The starting design is a minibinder of 73 residues in three helices, and its target is a CARD domain-containing protein from Elapidae, possibly a single domain of that protein.

Target sequence: MWLKYYHYLFILGGSFDDKLSREEMRETILSSMTDGRLNHLLDVLRAQQLLPKADYEMITSYPTLTLRTRALIDTCLSLGEQAAETVVTVLSNYICQKS

Starting binder sequence: PSEAERTRARRVRLLFGLLILFPYYVKRGVSAEELAEILKAYIRRFAERTGDEEIIRSKERFVDRLVERLRRQ

Modelled complex:
Amino acid sequence: MWLKYYHYLFILGGSFDDKLSREEMRETILSSMTDGRLNHLLDVLRAQQLLPKADYEMITSYPTLTLRTRALIDTCLSLGEQAAETVVTVLSNYICQKS
Amino acid sequence: PSEAERTRARRVRLLFGLLILFPYYVKRGVSAEELAEILKAYIRRFAERTGDEEIIRSKERFVDRLVERLRRQ
């Protein structure tokens, strides 16, 4: 029952969400992000050779958690599917923990 | 941007959409089996809407791995 209802919502909003979902996605990620969680995520991506050193240095150069998180999200759009899957895996664990 | 770059960006946005759906349904208390079905339906609808059917099996396997981690918690 729930599947059919939300199935319709995602169909109707799919192309519309392309423009808005980036900001909604950022808000969801930011609400769960801490300096420690971001550093852990960046370390995982570097260890798996999914985040180039130059991108790591650029992301960490920003002065605030919000800016670093936004830079990571924007960088992931160009890094590829494996990097994005890693981000989703790590962040879904943080989101579900509800510290 | 090339067609490959656009496809990559769409696929990354698909994956990040899971960060909206996953916590929403976990909060509602759906079973791991229901959650996997919901996320797979999202993937299939995206594939149909965009014509990118090559991702279905690999992303459904990713969903299974993601949901399995939830069962262990």

All structures and outcomes here are computed, and no experiment backs the predictions of interface quality.

Helix 1 supplies most of the interface. Its V12, L15, F16 and L19 lie against a largely nonpolar target surface that includes M25, I29, L77, A84, V87, V88 and L91, while its F22, P23 and V26 reach the target's S92, I95 and C96. Helix 3 runs alongside, with F62 and L66 against target V88. Binder R11, K59 and R65 form salt bridges with an acidic patch made of target E81 and E85. Helix 2 contributes less, meeting target F10 and I11.

Each mutant is made from the best design so far, called the incumbent, and is compared with it.

What does R69I, near the end of helix 3, do to the starting design?

Result: The mutant outperforms the starting design in silico and becomes the incumbent. The arginine rested against target T89 without forming a salt bridge. Isoleucine instead meets S92, N93 and C96, farther along the same target helix, and binder Q73 now reaches C96 too, although binder F16 loses touch with target V88. A compact, branched side chain probably fits this uncharged stretch better than a long, charged one.

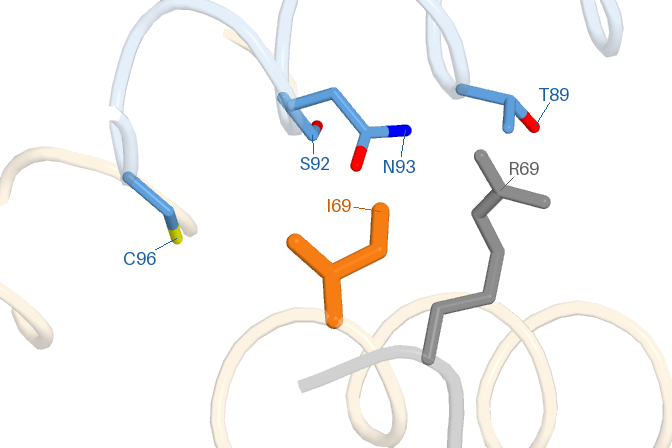
R69I is shown with target T89, S92, N93 and C96, the old side chain in gray, the new one in orange and the target's residues in blue. Dashes in these pictures mark polar contacts in a single prediction; the text counts only contacts that most of the models share.

What happens with Q73N, in the binder's terminal loop?

Result: The mutant is level with the incumbent in silico and is not kept. Asparagine retains the amide on a side chain one carbon shorter, and it still touches target C96. That contact seems not to need the full length of glutamine.

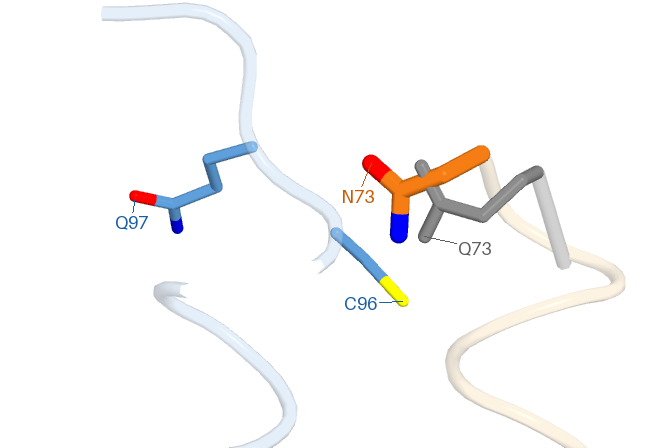
Q73N is shown near target C96 and Q97.

How does L15F/F62L, which exchanges residue types between helices 1 and 3, compare?

Result: It underperforms in silico by a wide margin and is discarded. Binder L15 lay against target E81, A84 and E85, and phenylalanine keeps only A84 and E85. At position 62, leucine holds on to E85 but no longer reaches V88. Binder V12 also loses target E81 and A84, and binder F16 loses V87. Moving bulk from one helix to the other appears to loosen the central packing, though neither substitution can be blamed alone.

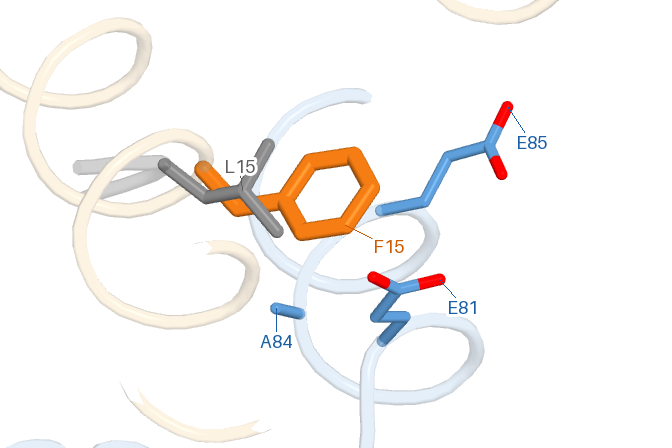
L15F is shown against target E81, A84 and E85.

And when the same helix 3 substitution has another partner in helix 1, as in Y24H/F62L?

Result: This pair underperforms in silico, so the incumbent stays. Again L62 touches target E85 but misses V88. Binder Y24 lay against target L9, whereas the smaller, more polar histidine meets Y8. The binder settles differently, with its L21, I38 and Y42 finding target Y8, Y5 and L12. Both F62L mutants give up the contact between position 62 and V88, which suggests that the ring's reach matters, but each carries a second substitution.

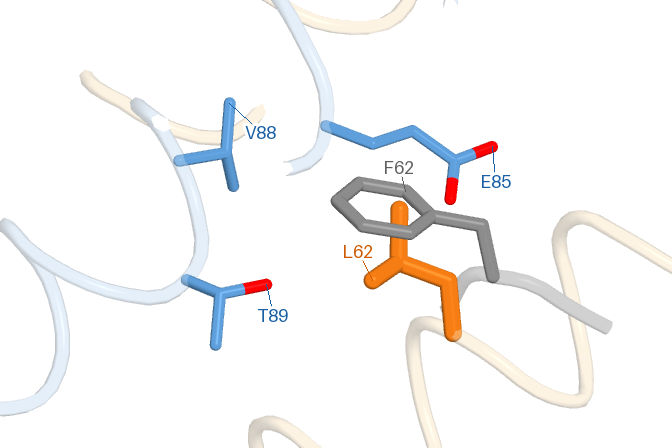
F62L is shown with target E85, V88 and T89.

What is the effect of I38Y in helix 2?

Result: There is no clear change in silico, and I38 is retained. The isoleucine only grazed target W2 and Y6, and the larger tyrosine finds no lasting partner. Elsewhere, binder L18 slips off target V88 and binder R13 comes near the similarly charged target R22. An added ring seems to offer little at this edge.

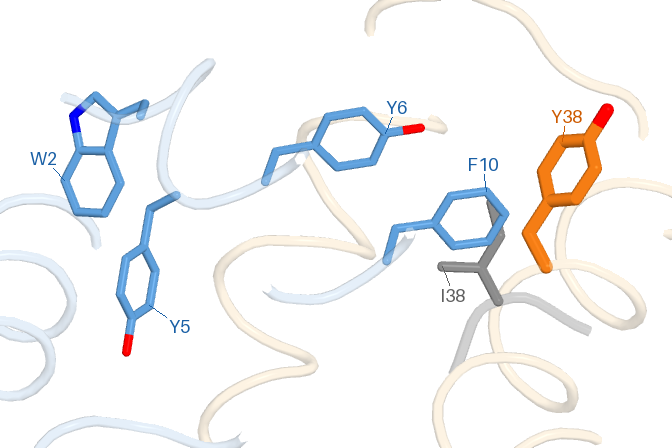
I38Y is shown near target W2, Y5, Y6 and F10.

How does F46L, also in helix 2, fare?

Result: It ties with the incumbent in silico and is set aside. The phenylalanine had no consistent contact with the target, while leucine sits against target G13. Binder F16 regains target V88, but binder V12 loses E81. Glycine offers little surface to bury, which may be why the new contact counts for so little.

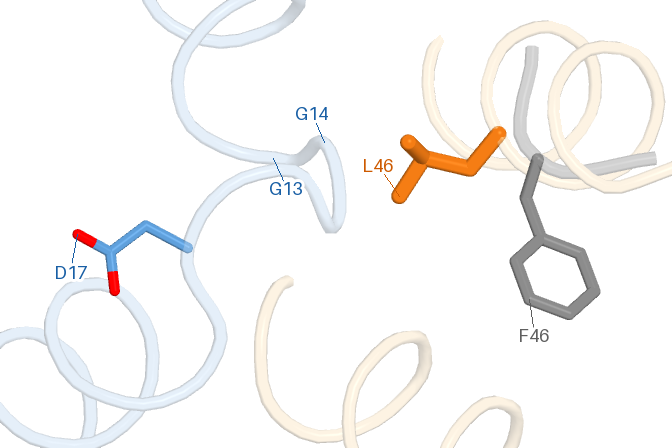
F46L is shown beside target G13, G14 and D17.

What follows from R65K, which trades one basic residue for another in helix 3?

Result: The two designs are comparable in silico, and R65 stays. Arginine formed a salt bridge with target E85, and lysine, despite its matching charge, does not engage the target reliably. Binder L21 picks up target L12. The bridge may be dispensable because it is exposed to solvent and binder K59 also pairs with E85.

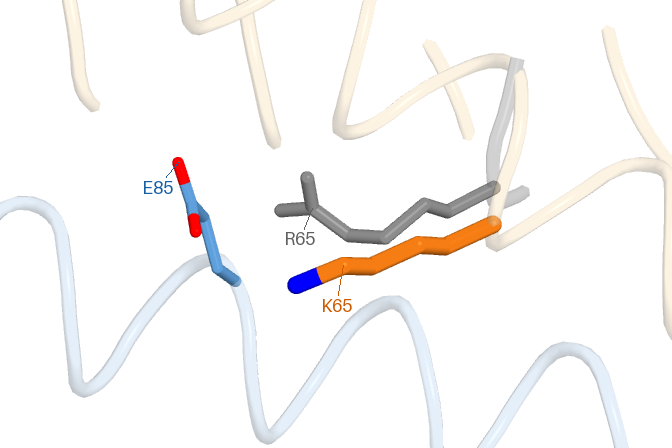
R65K is shown with target E85.

What about R49I, toward the end of helix 2?

Result: The mutant neither outperforms nor underperforms in silico, and it is dropped. The arginine was not regularly touching the target, whereas isoleucine meets target L12. The binder also repositions, bringing its I20, Y25 and Y42 against target I11, K4 and Y8. Isoleucine suits leucine chemically, yet the rearranged contacts bring no predicted advantage.

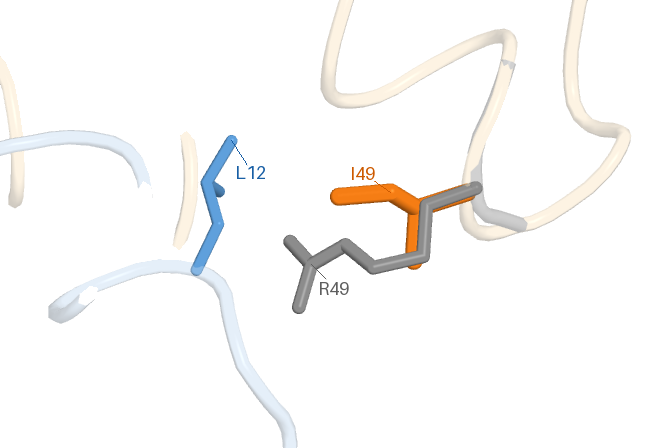
R49I is shown by target L12, with the old binder laid onto the new pose.

How does the design respond to L19S/F22Q in helix 1?

Result: The mutant underperforms the incumbent in silico and is rejected. Binder L19 reached target I29, V88 and L91, but the small, polar serine touches only V88. Binder F22 lay against S92 and C96, while glutamine hydrogen-bonds to S92 and leans on I95. Nearby contacts reshuffle, with binder F16 exchanging target L77 for I29. The likely cost is lost nonpolar burial that the new hydrogen bond cannot repay, though the share due to each substitution is unknown.

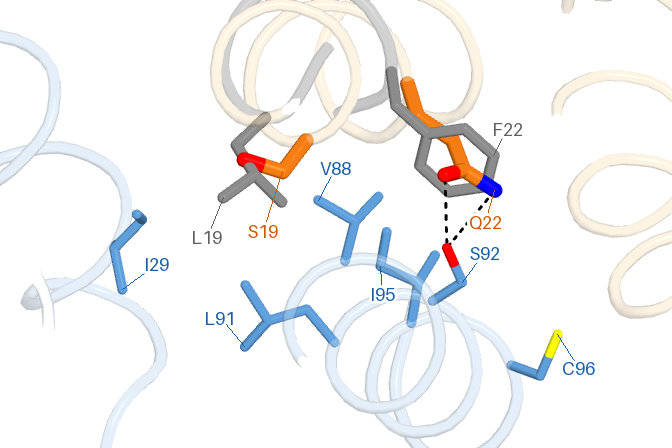
L19S/F22Q is shown with target I29, V88, L91, S92, I95 and C96.

Where does E34F/F62Y, spanning helices 2 and 3, leave the design?

Result: It underperforms heavily in silico, and neither substitution is kept. Binder E34 had no regular target partner, and phenylalanine there meets target Y5. Tyrosine at 62 touches E85 and V88 just as phenylalanine did. The binder moves on the target, and its F16 gains V88. These contacts do not explain the drop. The added hydroxyl might be awkward to accommodate, or F34 might favor a poorer placement.

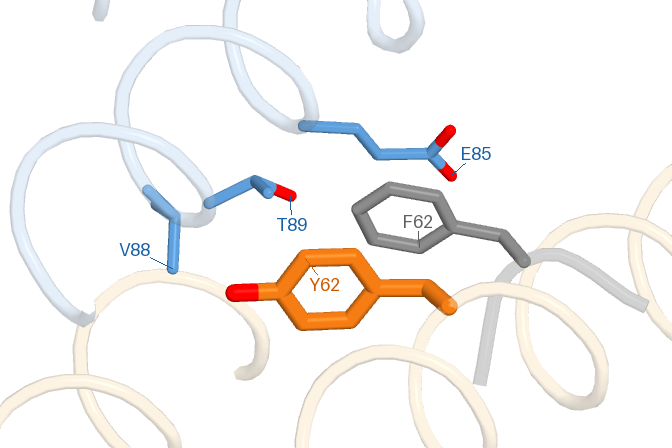
F62Y is shown against target E85, V88 and T89.

What comes of I20V/P23K in helix 1?

Result: The mutant outperforms the incumbent in silico and replaces it, so both substitutions join R69I. Binder I20 touched target F16 and M25, and the smaller valine sits against M25 and T28. Lysine at 23 preserves the proline's contacts with T28 and I95 and adds hydrogen bonds to S31, S32 and the backbone of T28. The binder adopts a new placement in which its R13 forms a salt bridge with target D18, while also lying near the positive R22, and its L18 leaves V88.

Lysine plausibly suits this spot because its carbon chain can cover nonpolar surface while its tip reaches oxygen atoms. Removing proline may also relax the helix. Since the substitutions arrive together, neither can take sole credit.

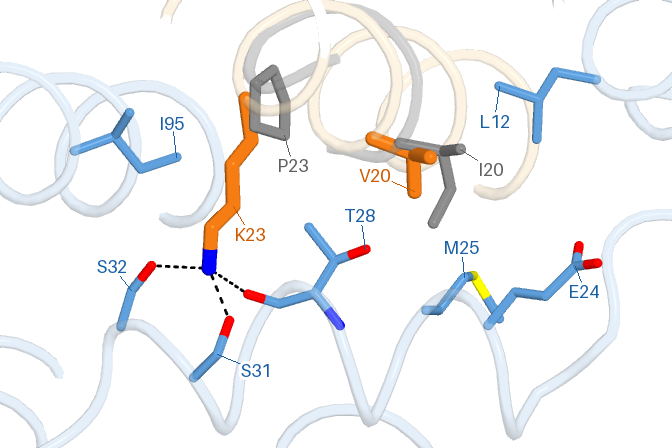
I20V/P23K is shown with target residues including M25, T28, S31, S32 and I95.

What does G17E do in helix 1 of this new incumbent?

Result: In silico it makes little difference, and G17 remains. Glycine had no stable target contact, and glutamate merely brushes target S21. Elsewhere, binder Y25 hydrogen-bonds to the backbone of target Y8, and binder E34 forms a salt bridge with target K4. These peripheral additions apparently carry little weight.

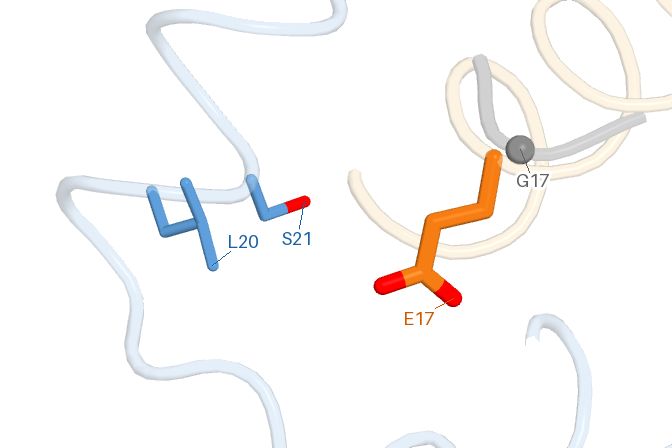
G17E is shown near target L20 and S21.

And G17E/S58R, which adds a substitution in helix 3?

Result: The pair matches the incumbent in silico and is not adopted. Neither original residue held on to the target. E17 now lies against target F16 and R58 forms a salt bridge with target E81, while binder R13 sits less snugly against D18. Binder R11 and K59 already pair with E81, so another positive charge may be redundant.

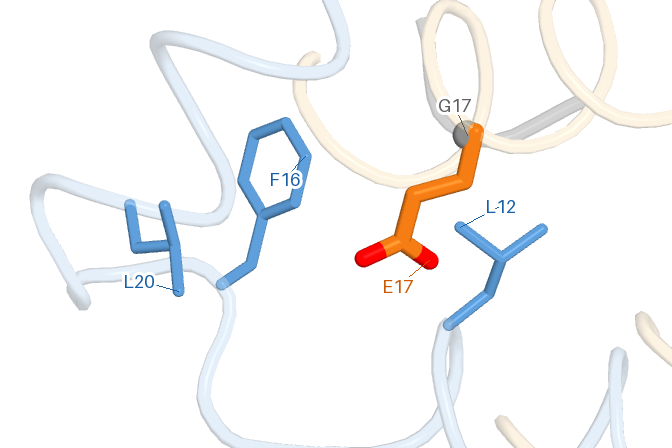
G17E is shown with target L12, F16 and L20.

How does E33D in helix 2 turn out?

Result: The outcome in silico is essentially unchanged, so E33 is kept. Neither acid maintains contact with the target, although binder R13 again loses some packing with target D18. Shortening a side chain away from the interface, with its charge intact, would be expected to matter little.

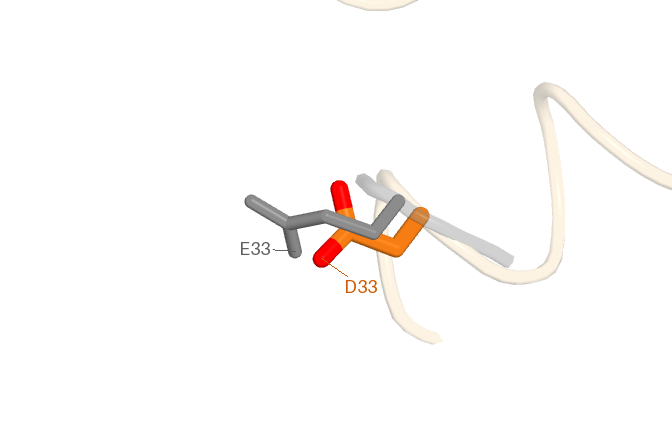
E33D is shown with no target residue close enough to be drawn.

What happens when Q73N is made in the loop of the present incumbent?

Result: Once more it is a draw in silico, and Q73 stays. Both amides touch target C96, and binder L19 gains a contact with target T28. The terminal position tolerates either length in both backgrounds.

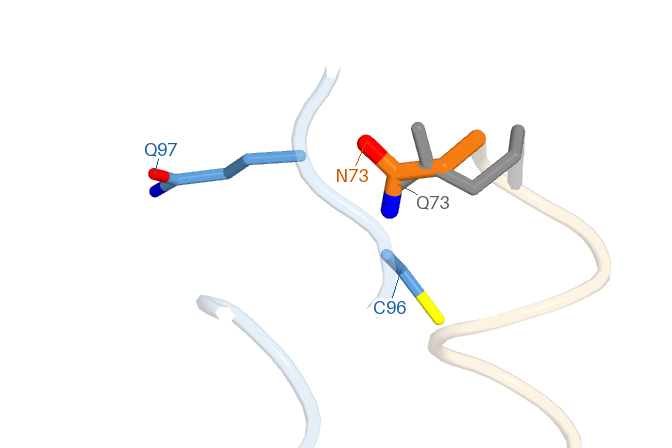
Q73N is shown beside target C96 and Q97.

What is the consequence of Y25F in helix 1?

Result: The mutant performs on a par with the incumbent in silico and is not carried forward. Tyrosine lay against target L9, while phenylalanine meets the neighboring Y8. Either ring finds a partner, so the hydroxyl appears unnecessary.

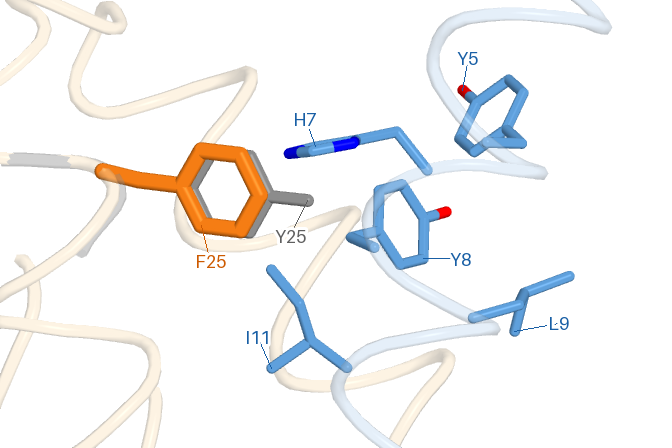
Y25F is shown among target Y5, H7, Y8, L9 and I11.

How does R8G/L14N, in the first half of helix 1, measure up?

Result: No real difference emerges in silico, and the incumbent stands. Glycine gives up the arginine's contact with target G80. Binder L14 had no persistent partner, and asparagine only skims target D17. The salt bridge from binder R13 to target D18 and the hydrogen bond from binder K23 to target S32 disappear, while binder L66 gains T89. The lost contacts therefore seem inessential.

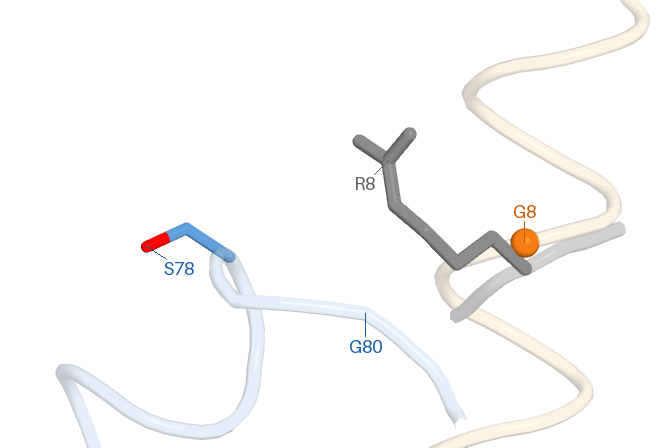
R8G is shown near target S78 and G80.

What does K23Q do in helix 1?

Result: It comes out even in silico, and K23 is retained. Glutamine keeps the contacts with target T28 and I95 and the hydrogen bond to S31, but lacks those to S32 and the T28 backbone. Binder L19 gains T28. A long side chain with a polar tip appears sufficient here, even without a charge.

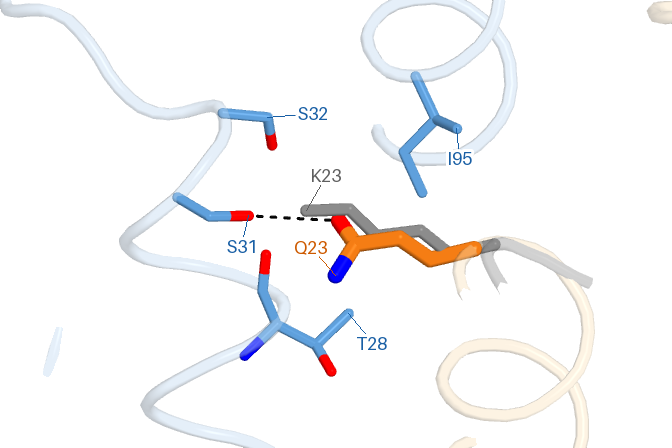
K23Q is shown with target T28, S31, S32 and I95.

The best design overall is I20V/P23K/R69I. It outperforms the starting design in silico by a large margin, and its interface is predicted with confidence.

Final binder sequence: PSEAERTRARRVRLLFGLLVLFKYYVKRGVSAEELAEILKAYIRRFAERTGDEEIIRSKERFVDRLVEILRRQ

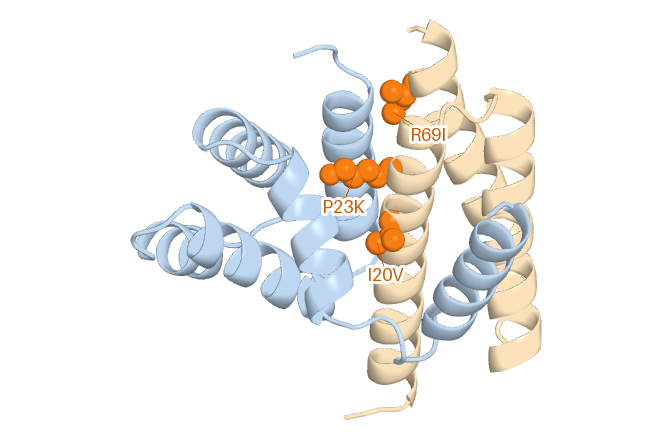
The whole final complex is shown with the target in pale blue, the binder in pale orange and the side chains that differ from the start as orange spheres.

What does this target want from a binder?

The predictions favor a nonpolar core of binder V12, L15, F16, L19 and F22, supported by F62 and L66, covering target M25, I29 and the helix from E81 to C96. They favor isoleucine over arginine at binder position 69, facing target S92, N93 and C96. Near target T28 and S31, they favor valine at 20 together with a long hydrogen-bond donor at 23, either lysine or glutamine. Binder R11 and K59 complement the acidic E81 and E85, but an extra salt bridge there brings no predicted gain, and neither do new contacts with the target's N-terminal stretch.

The changes to avoid are making positions 19 and 22 polar together, enlarging L15 while shrinking F62, and more generally replacing F62. Every mutant that alters F62 underperforms in silico, although none changes it alone.